# Designing a minibinder against an archaeal IS1 transposase

The target is an IS1 transposase from Archaea.

Target sequence: MGIRKKKQKNVDGGDGNDDRQGDCWVYIAKKADTKLHLAHSTGKRVQATADKLMKTVRKRGKKPTEDEKATFTSDGNVQYTSAILENFDVETINYGQLVKEREGGRVVGKTRTIIFGEVDDVDIDTVYIERYNLTLRHGISRLVRKSLCFSKCKEMLDNHLDVYQCYNNLIRVNSALTIKTEKGEKNIVRTPCIAESITDHIWTWEELLMFKIVPTIN

Starting binder: DMEEFEKLIDKEIEKIKENGTNNEDKLKELIKFLKSPEFKEMFKKFFDDDEDFISFISFILIELGL

Computed backbone of the complex, before any changes:
């Protein structure tokens, strides 16, 4: 653990007053089956941040139809319902919220509450939405302090999430995506973008940096 | 120590800014630095996972205007 001496922990439940302090929240949309990081949005824990997330999902995702509906799941945050409806026709979506059931402090099950359409337990082509509060970690703060202004801190968070998205999708092998082969043969490792058939190989950092920053025109 | 690492980074940022004529040249110089043994040895002393590296990349890209 180099410059990052302490791992940041996001907590739920008791963090309601963080909204009033101007802390930054991260909203992330991921595909449940391929683990693809599809979109993120940062800002205060307000409706506008959720709306921006869903607008990005609309722009980047395949446009849903009544015959090929988009399926969303999330926690019970009330902001998502209106954010989805502002960006998608209700006839073209399925949306459910996942509420964990607890007995004696243990998770004993989970209940999917259907808000729109039909949502089953199979995560194929399902986009799930999550959020958490982000506080800059101790170890990185020295490099961030060279910026000294809030706009650069926001810019660093946004850039970090953009780089993390690409890393997650193109470089990092995800063990949940490994294709098991017959005994005696090597398993096939995959990244989310390989699982989506967006690329045919695992990218290197050099490939990513040259692609993302260097313009593709001339 | 950490101050030595920060001085290495500051020197490299200044060098890339002075020598780079466009974003592609700046990026090639950055990649060359990131592959160097000097950087790898010092980075490994203070950081141990990919999230730290992602945070560093994010910082350096902003500082270089990339």
């Amino acid at each position: 653990m180099g410059i990052r001496k302490k791992k940041q922990k996001n907590v739920d439940g008791g963090d309601g007053n963080d909204d009033r302090q101007g802390d930054c929240w991260v909203y992330i949309a991921k595909k449940a089956d391929t683990k693809l990081h599809l979109a993120h949005s940062t800002g205060k824990r307000v409706q506008a941040t959720a709306d921006k997330l869903m607008k990005t999902v609309r722009k980047r995702g395949k446009k849903p139809t009544e015959d090929e509906k988009a399926t969303f799941t999330s926690d019970g945050n009330v902001q998502y319902t209106s954010a989805i409806l502002e960006n998608f026709d209700v006839e073209t979506i399925n949306y459910g919220q996942l509420v964990k059931e607890r007995e004696g402090g243990r998770v004993v099950g989970k209940t999917r509450t259907i808000i729109f359409g039909e949502v089953d337990d199979v995560d194929i082509d399902t986009v799930y939405i999550e959020r958490y509060n982000l506080t800059l970690r101790h170890g990185i703060s020295r490099l961030v302090r060279k910026s000294l202004c809030f706009s650069k801190c926001k810019e660093m968070l946004d850039n970090h999430l953009d780089v993390y998205q690409c890393y997650n999708n193109l470089i990092r092998v995800n063990s949940a995506l490994t294709i098991k082969t017959e005994k005696g043969e090597k398993n096939i490792v995959r990244t989310p973008c390989i699982a989506e058939s967006i690329t045919d190989h695992i990218w290197t950092w050099e490939e990513l940096l040259m692609f993302k920053i260097v313009p593709t025109i001339n | 120590d950490m101050e030595e690492f920060e001085k290495l980074i500051d020197k490299e940022i200044e060098k890339i800014k002075e020598n780079g004529t466009n974003n592609e040249d700046k990026l090639k110089e950055l990649i060359k630095f990131l592959k160097s043994p000097e950087f790898k040895e010092m980075f490994k002393k203070f950081f141990d996972d990919d999230e730290d590296f992602i945070s560093f990349i994010s910082f350096i890209l902003i500082e270089l205007g990339l």

Every structure and outcome here is a computed prediction, and none has been checked by experiment.

## Binder helix 2 and the target's Glu206

Problem: Do tyrosine in place of Asp10 and arginine in place of Ile31 do anything to predicted binding?

Solution: Yes, they weaken it, so the starting design remains the parent. Ile31 nestles against the target's Glu206, Leu209 and Met210, whereas arginine keeps only Leu209. Tyr10 gains packing and a backbone hydrogen bond with the target's Leu143, and the whole binder shifts. A charged side chain may suit the largely greasy patch at 31 poorly, though either mutation could be responsible.

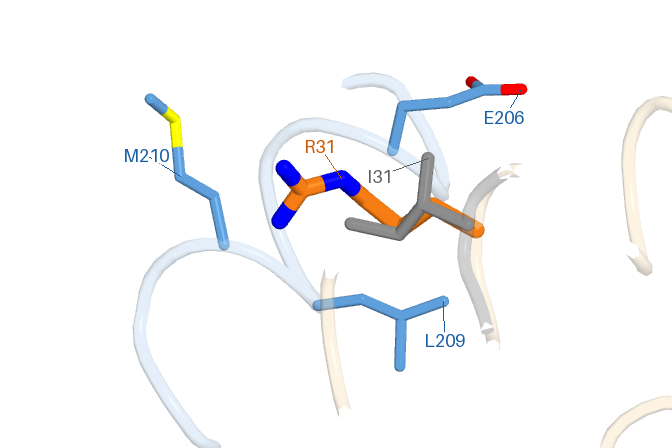
Arginine in place of Ile31, with the old side chain gray, the new one orange and the target's Glu206, Leu209 and Met210 blue. These views use one predicted model apiece and draw its polar contacts as dashes; the text goes by what most predictions agree on, which may be fewer bonds.

Problem: Do serine in place of Asp10 and glutamate in place of Lys35 make a better or a worse binder?

Solution: Neither; the prediction stays comparable, and the parent is kept. Position 10 has no lasting hold on the target either way. Lys35 forms a salt bridge with the target's Glu206, and glutamate replaces it with two neighboring negative charges. That this costs so little suggests the bridge is dispensable.

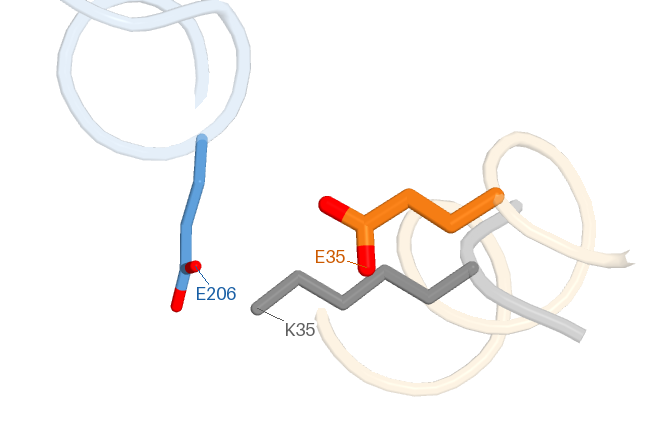
Glutamate in place of Lys35, beside the target's Glu206.

## Binder helix 4 and the patch around the target's Trp205

Problem: Relative to the parent, would alanine in place of Lys35 and arginine in place of Ile54 be expected to raise or lower binding?

Solution: Lower it, most likely by a lot, and both are dropped. Ile54 sits among the target's His160, Val163, Tyr164, Tyr167 and Trp205, while the mutant cannot be placed reliably at all. Since the Lys35 salt bridge already looks expendable, the likelier cause is a long, charged arginine in this hydrophobic pocket.

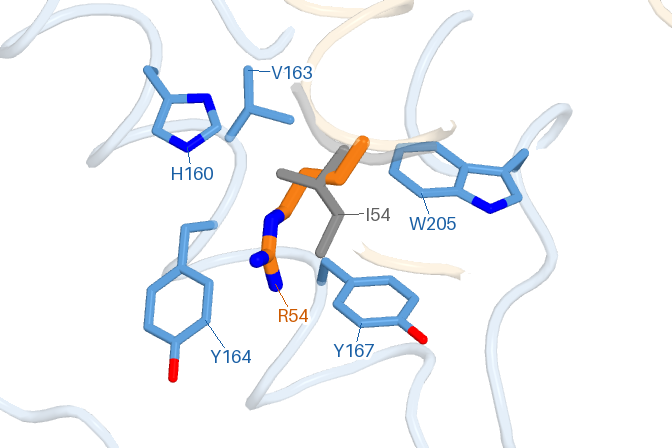
Arginine in place of Ile54, with the target's His160, Val163, Tyr164, Tyr167 and Trp205.

Problem: Do leucine in place of Phe53 and asparagine in place of Ser58 change modelled binding?

Solution: Yes, they weaken it, and the parent stays. Leucine still meets the target's Trp205, as phenylalanine does. Ser58 lies snugly against the target's Asn159 and His160, with hydrogen bonds involving backbone atoms, but asparagine only grazes them. The binder's Phe59 and Ile62 also lose contacts, so perhaps the larger residue at 58 props the helix away.

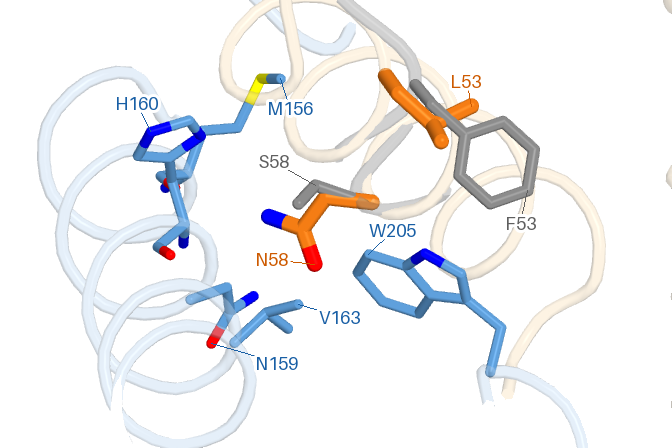
Asparagine in place of Ser58 and leucine in place of Phe53, with the target's Asn159, His160 and Trp205.

Problem: Is the binder predicted to be better or worse with tryptophan in place of Phe46 and asparagine in place of Ile57?

Solution: Much worse, and neither is kept. In the parent, Phe46 has no regular partner on the target, and Ile57 only brushes the target's Val163 and Leu209. The mutant has no trustworthy bound arrangement. Such light contacts don't explain the loss; these hydrophobic residues may support the binder's own fold.

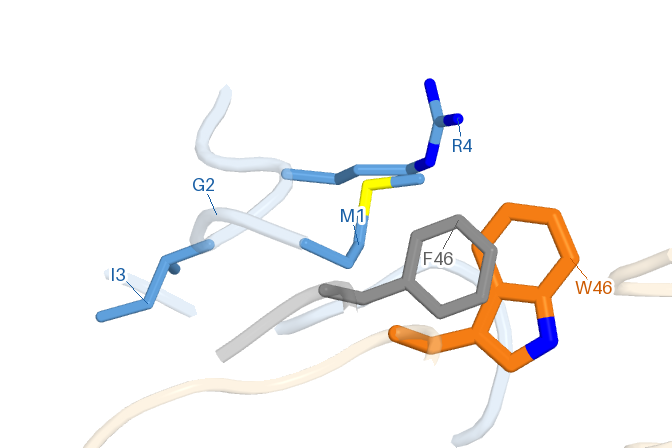
Tryptophan in place of Phe46, with the target's Met1, Gly2, Ile3 and Arg4.

Problem: Would serine in place of Glu3 and valine in place of Leu61 be expected to raise or lower binding?

Solution: Neither; binding is likely unchanged, so the parent stands. Position 3 stays off the target. Leu61 skims the target's Asn159, Val163 and Leu209, while valine rests against its Ile213, apparently an even trade.

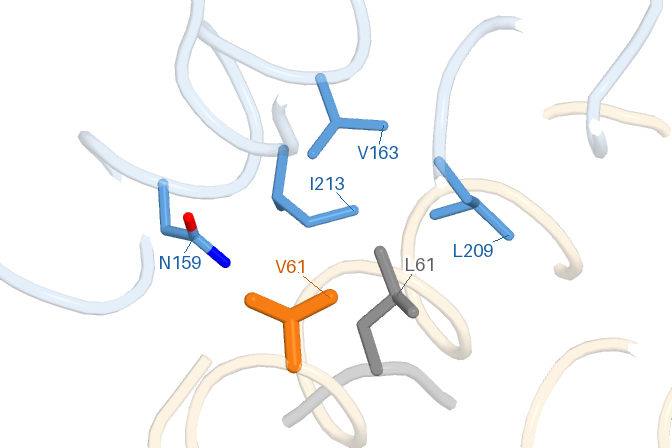
Valine in place of Leu61, with the target's Asn159, Val163, Leu209 and Ile213.

Problem: Do proline in place of Asp10 and valine in place of Ile54 have any effect on predicted binding?

Solution: Yes, they strengthen it, and this design becomes the parent. Valine gives up the target's His160 but keeps Val163, Tyr164, Tyr167 and Trp205. The binder's Ile57 now reaches Trp205 too, while its Leu27 loses the target's Ile213. A smaller hydrophobic residue may let helix 4 settle more comfortably. Pro10, like the aspartate, forms no stable contact, but could contribute by reshaping helix 1.

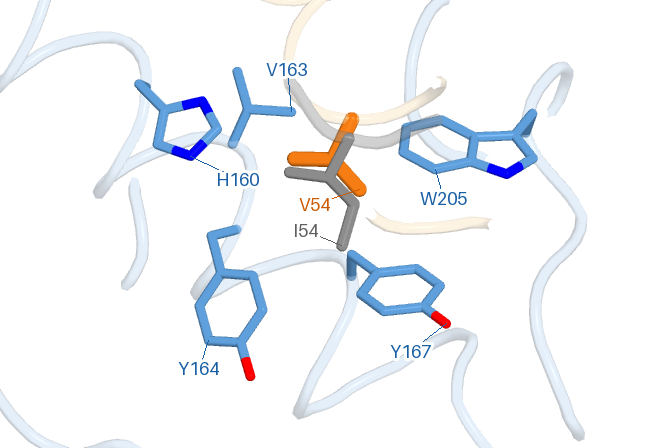
Valine in place of Ile54, among the target's His160, Val163, Tyr164, Tyr167 and Trp205.

## The flanks, near the target's Met210 and Cys149

Problem: Do tyrosine in place of Asn23 and tryptophan in place of Lys28 give a better or a worse binder?

Solution: A worse one in the prediction, so both are discarded. Tryptophan leans on the target's Met210 just as lysine does, and Tyr23 makes only glancing contact with its Ile213, where asparagine has none. Meanwhile the binder's Asp50 loses its hydrogen bond to the target's Tyr167. The extra aromatic bulk seems to buy little.

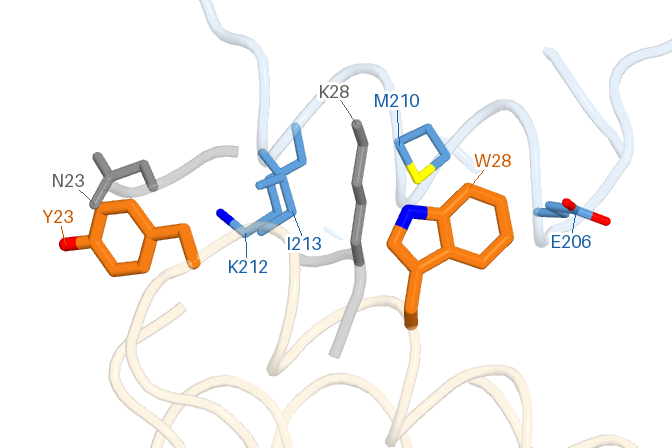
Tryptophan in place of Lys28 and tyrosine in place of Asn23, with the target's Met210 and Ile213.

Problem: Compared with the parent, should alanine in place of Ile9 and isoleucine in place of Glu63 raise or lower predicted binding?

Solution: Lower it, most likely, and the parent is retained. Position 9 is not engaged with the target before or after, and position 63 loses a faint touch on the target's Cys149. The binder shifts, gaining some contacts elsewhere but pulling its Phe47 and Ser55 off the target's Ile140 and its Ile57 off Val163. The cost is probably indirect, perhaps through the binder's internal packing.

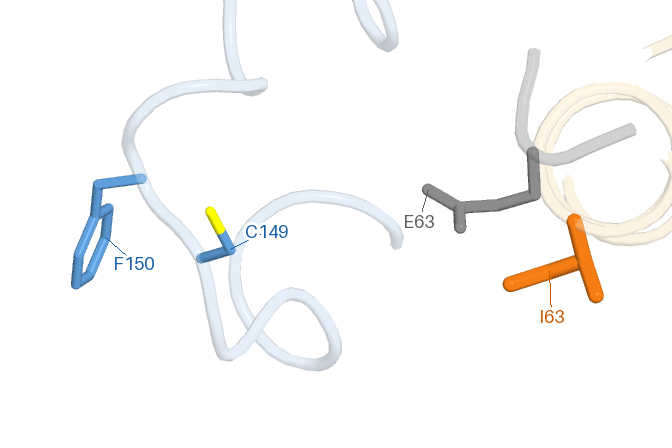
Isoleucine in place of Glu63, near the target's Cys149 and Phe150.

Problem: Do leucine in place of Phe59 and arginine in place of Glu63 affect computed binding?

Solution: Yes, they weaken it, and neither goes forward. In this parent Phe59 lies against the target's Val144 and Cys149, and leucine loses that hold, plausibly for lack of reach. Arg63 trades a slight contact with Cys149 for packing against the target's Leu148. Both steps that replace Glu63 fare worse, so the ring's loss may not be the whole story.

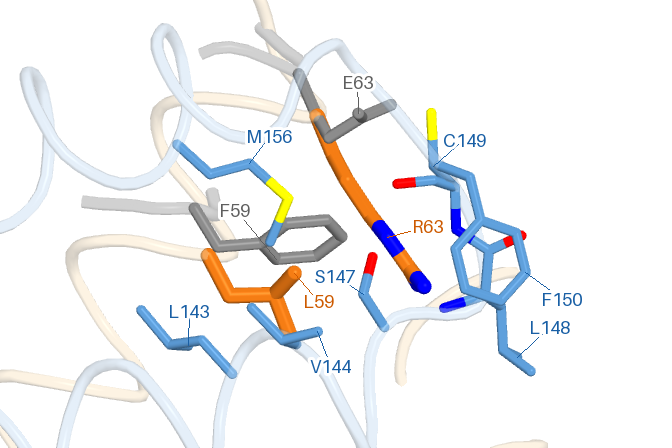
Leucine in place of Phe59 and arginine in place of Glu63, with the target's Val144, Leu148 and Cys149.

## Binder helix 4 along the target's Met156 and His160

Problem: With alanine in place of Ser58 and leucine in place of Ile62, is the modelled binder better or worse?

Solution: Better, and it becomes the parent. Alanine gives up serine's hydrogen bond to the backbone of the target's His160, but fits against Asn159, His160 and Val163 and makes a backbone hydrogen bond with Asn159. Ile62 contacts the target's Met156 and Asn159, whereas leucine spans Leu148, Glu155 and Met156. On helix 1, the binder's Glu6 and Pro10 now meet the target's Arg142 and Leu143, respectively. Both new residues favor helices, and the earlier asparagine result also suggests that 58 should be small, but the credit cannot be divided.

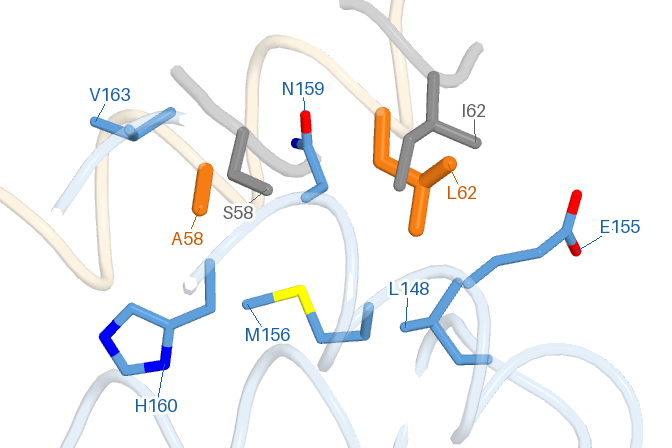
Alanine in place of Ser58 and leucine in place of Ile62, with the target's Leu148, Glu155, Met156, Asn159, His160 and Val163.

Problem: Would lysine in place of Asn23 and alanine in place of Ser55 be expected to raise or lower binding?

Solution: Raise it, most likely, and both pass into the new parent. Ser55 hydrogen-bonds to the target's His160, while alanine simply rests against it, so that bond appears unnecessary. Position 23 stays clear of the target. The contacts leave the gain largely unexplained, though either mutation might stabilize its helix.

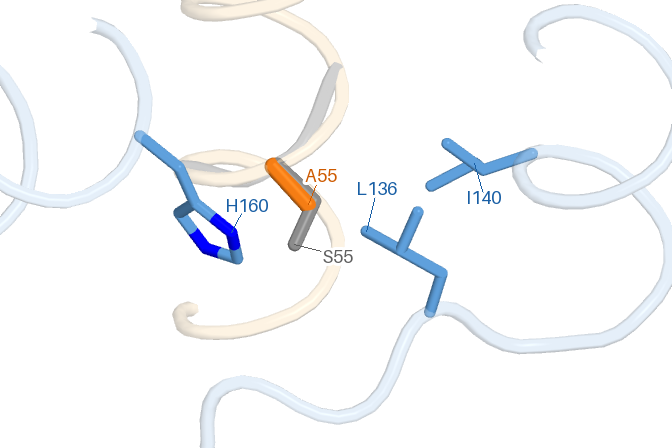
Alanine in place of Ser55, with the target's Leu136, Ile140 and His160.

Problem: Do glutamine in place of Asp48 and tyrosine in place of Leu62 alter predicted binding?

Solution: Yes, they weaken it, and the parent stays. Glutamine loses Asp48's salt bridge with the target's Arg137. Tyrosine keeps leucine's partners, adding the target's Asn159 and a hydrogen bond to Glu155. However, the binder's Ala58 loses its backbone hydrogen bond with Asn159, so the ring may crowd the helix.

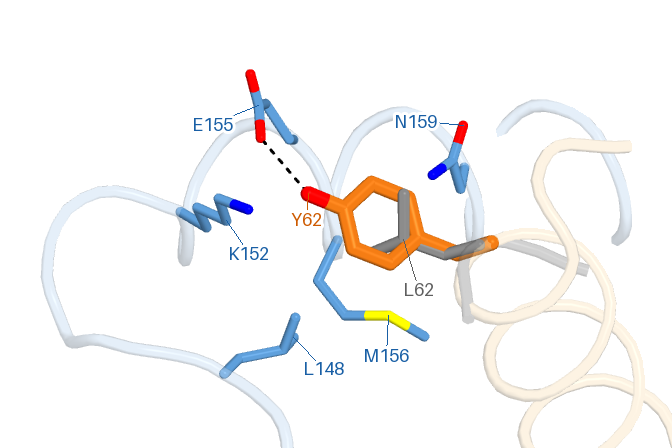
Tyrosine in place of Leu62, with the target's Leu148, Glu155, Met156 and Asn159.

## The binder's acidic stretch and its neighbors

Problem: Do serine in place of Asp48 and glutamate in place of Asp50 make the binder better or worse?

Solution: Neither; it is predicted to be comparable, and the parent is kept. Glu50 still lies against the target's Tyr167, but its hydrogen bond moves from there to Trp205. Serine drops the bridge to the target's Arg137 at no evident net cost, which points toward Tyr62 as the trouble in the previous step.

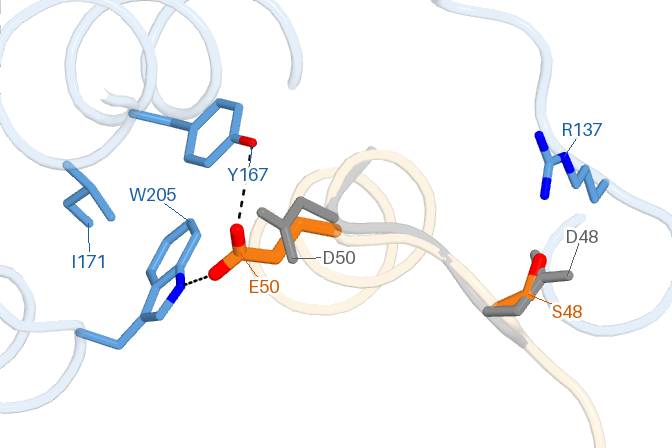
Glutamate in place of Asp50 and serine in place of Asp48, with the target's Arg137, Tyr167 and Trp205.

Problem: Should proline in place of Glu51 and tyrosine in place of Asp52 raise or lower expected binding?

Solution: Lower it sharply, so both are dropped. Glu51 rests on the target's Tyr164, whereas proline merely grazes His160. Tyr52 still touches the target's Arg137 but cannot form aspartate's salt bridge. Lost charge, lost packing and a proline distorting helix 4 could all contribute.

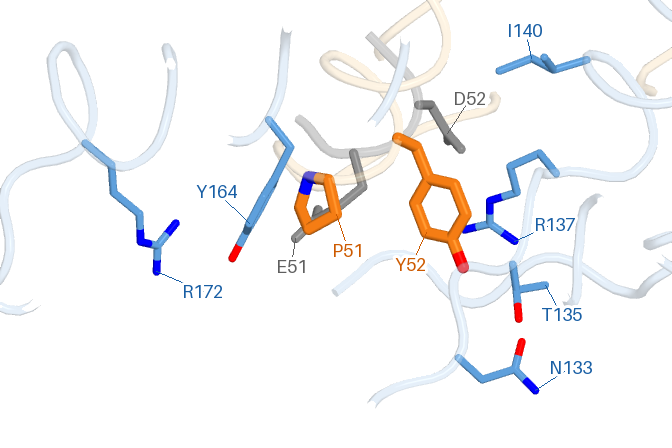
Tyrosine in place of Asp52 and proline in place of Glu51, with the target's Arg137 and Tyr164.

Problem: Do serine in place of Lys32 and glycine in place of Ala55 do anything to modelled binding?

Solution: Not really, and the parent stands. Position 32 stays out of the interface. Glycine exchanges alanine's packing against the target's His160 for light touches there and on Leu136, Ile140 and Met156. The binder's Phe5 gains the target's Ile140 and its Leu27 gains Met210, which may compensate.

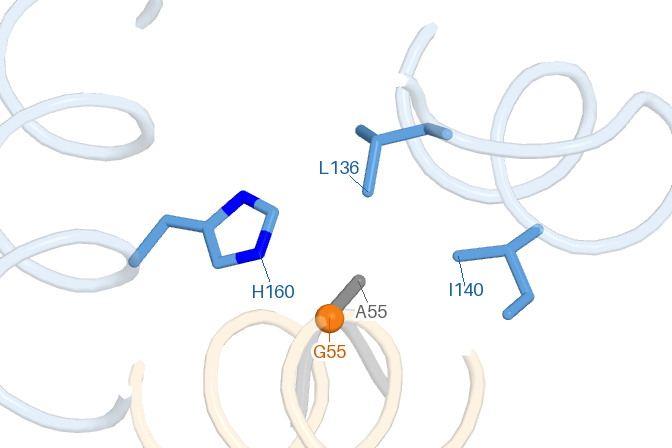
Glycine in place of Ala55, with the target's Leu136, Ile140 and His160.

Problem: Is the predicted binder better or worse with glutamate in place of Asp50 and glycine in place of Ala55?

Solution: Neither; it stays comparable and is not adopted. Glu50 again keeps contact with the target's Tyr167 while hydrogen-bonding to Trp205 instead, and Gly55 again loosens the contact with its His160. Each mutation has now been neutral in two pairings, suggesting that both are tolerated.

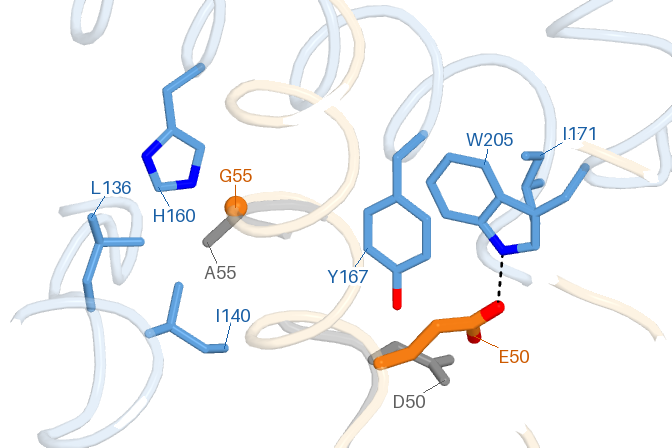
Glutamate in place of Asp50 and glycine in place of Ala55, with the target's His160, Tyr167 and Trp205.

## What this target wants

The best design is the parent from step 12, carrying Pro10, Lys23, Val54, Ala55, Ala58 and Leu62. It is predicted to bind far better than the start, with a confidently modelled interface.

Final binder: DMEEFEKLIPKEIEKIKENGTNKEDKLKELIKFLKSPEFKEMFKKFFDDDEDFVAFIAFILLELGL

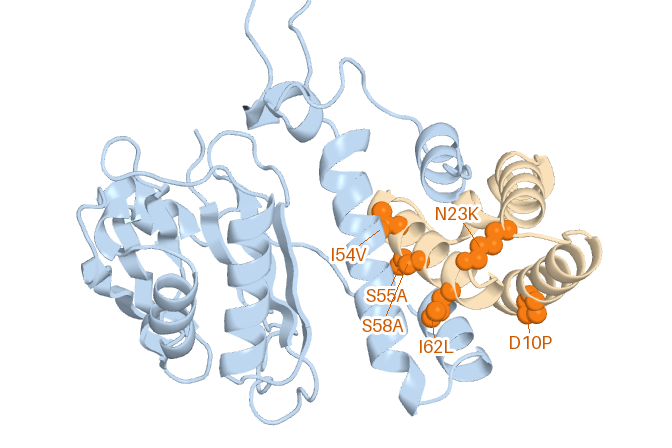
The final complex, with the target pale blue, the binder pale orange and the side chains that differ from the start as orange spheres.

The mutations come in pairs, so preferences at single positions are inferences. The predictions favor a close-fitting helix 4, with a compact hydrophobic residue at 54 among the target's Val163, Tyr164, Tyr167 and Trp205, supported by the binder's Phe53 and Ile57. They favor small side chains at 55 and 58 against the target's His160, phenylalanine at 59 by its Val144, and leucine at 62 over its Leu148 and Met156.

Around that core, the favored design keeps Ile31 on the target's Leu209 and Met210, and Phe5, Ile9 and Pro10 on its Leu143. The binder's Asp52 pairs with the target's Arg137, and either acidic residue serves at 50. The salt bridges from the binder's Lys35 and Asp48 look optional.

The predictions argue against arginine at 31 or 54, larger residues at 58 or 62, and replacing Glu51 and Asp52 with proline and tyrosine. They also urge caution with the binder's Ile9, Phe46, Ile57 and Glu63, since steps that change them fare worse even though they hardly touch the target at the time.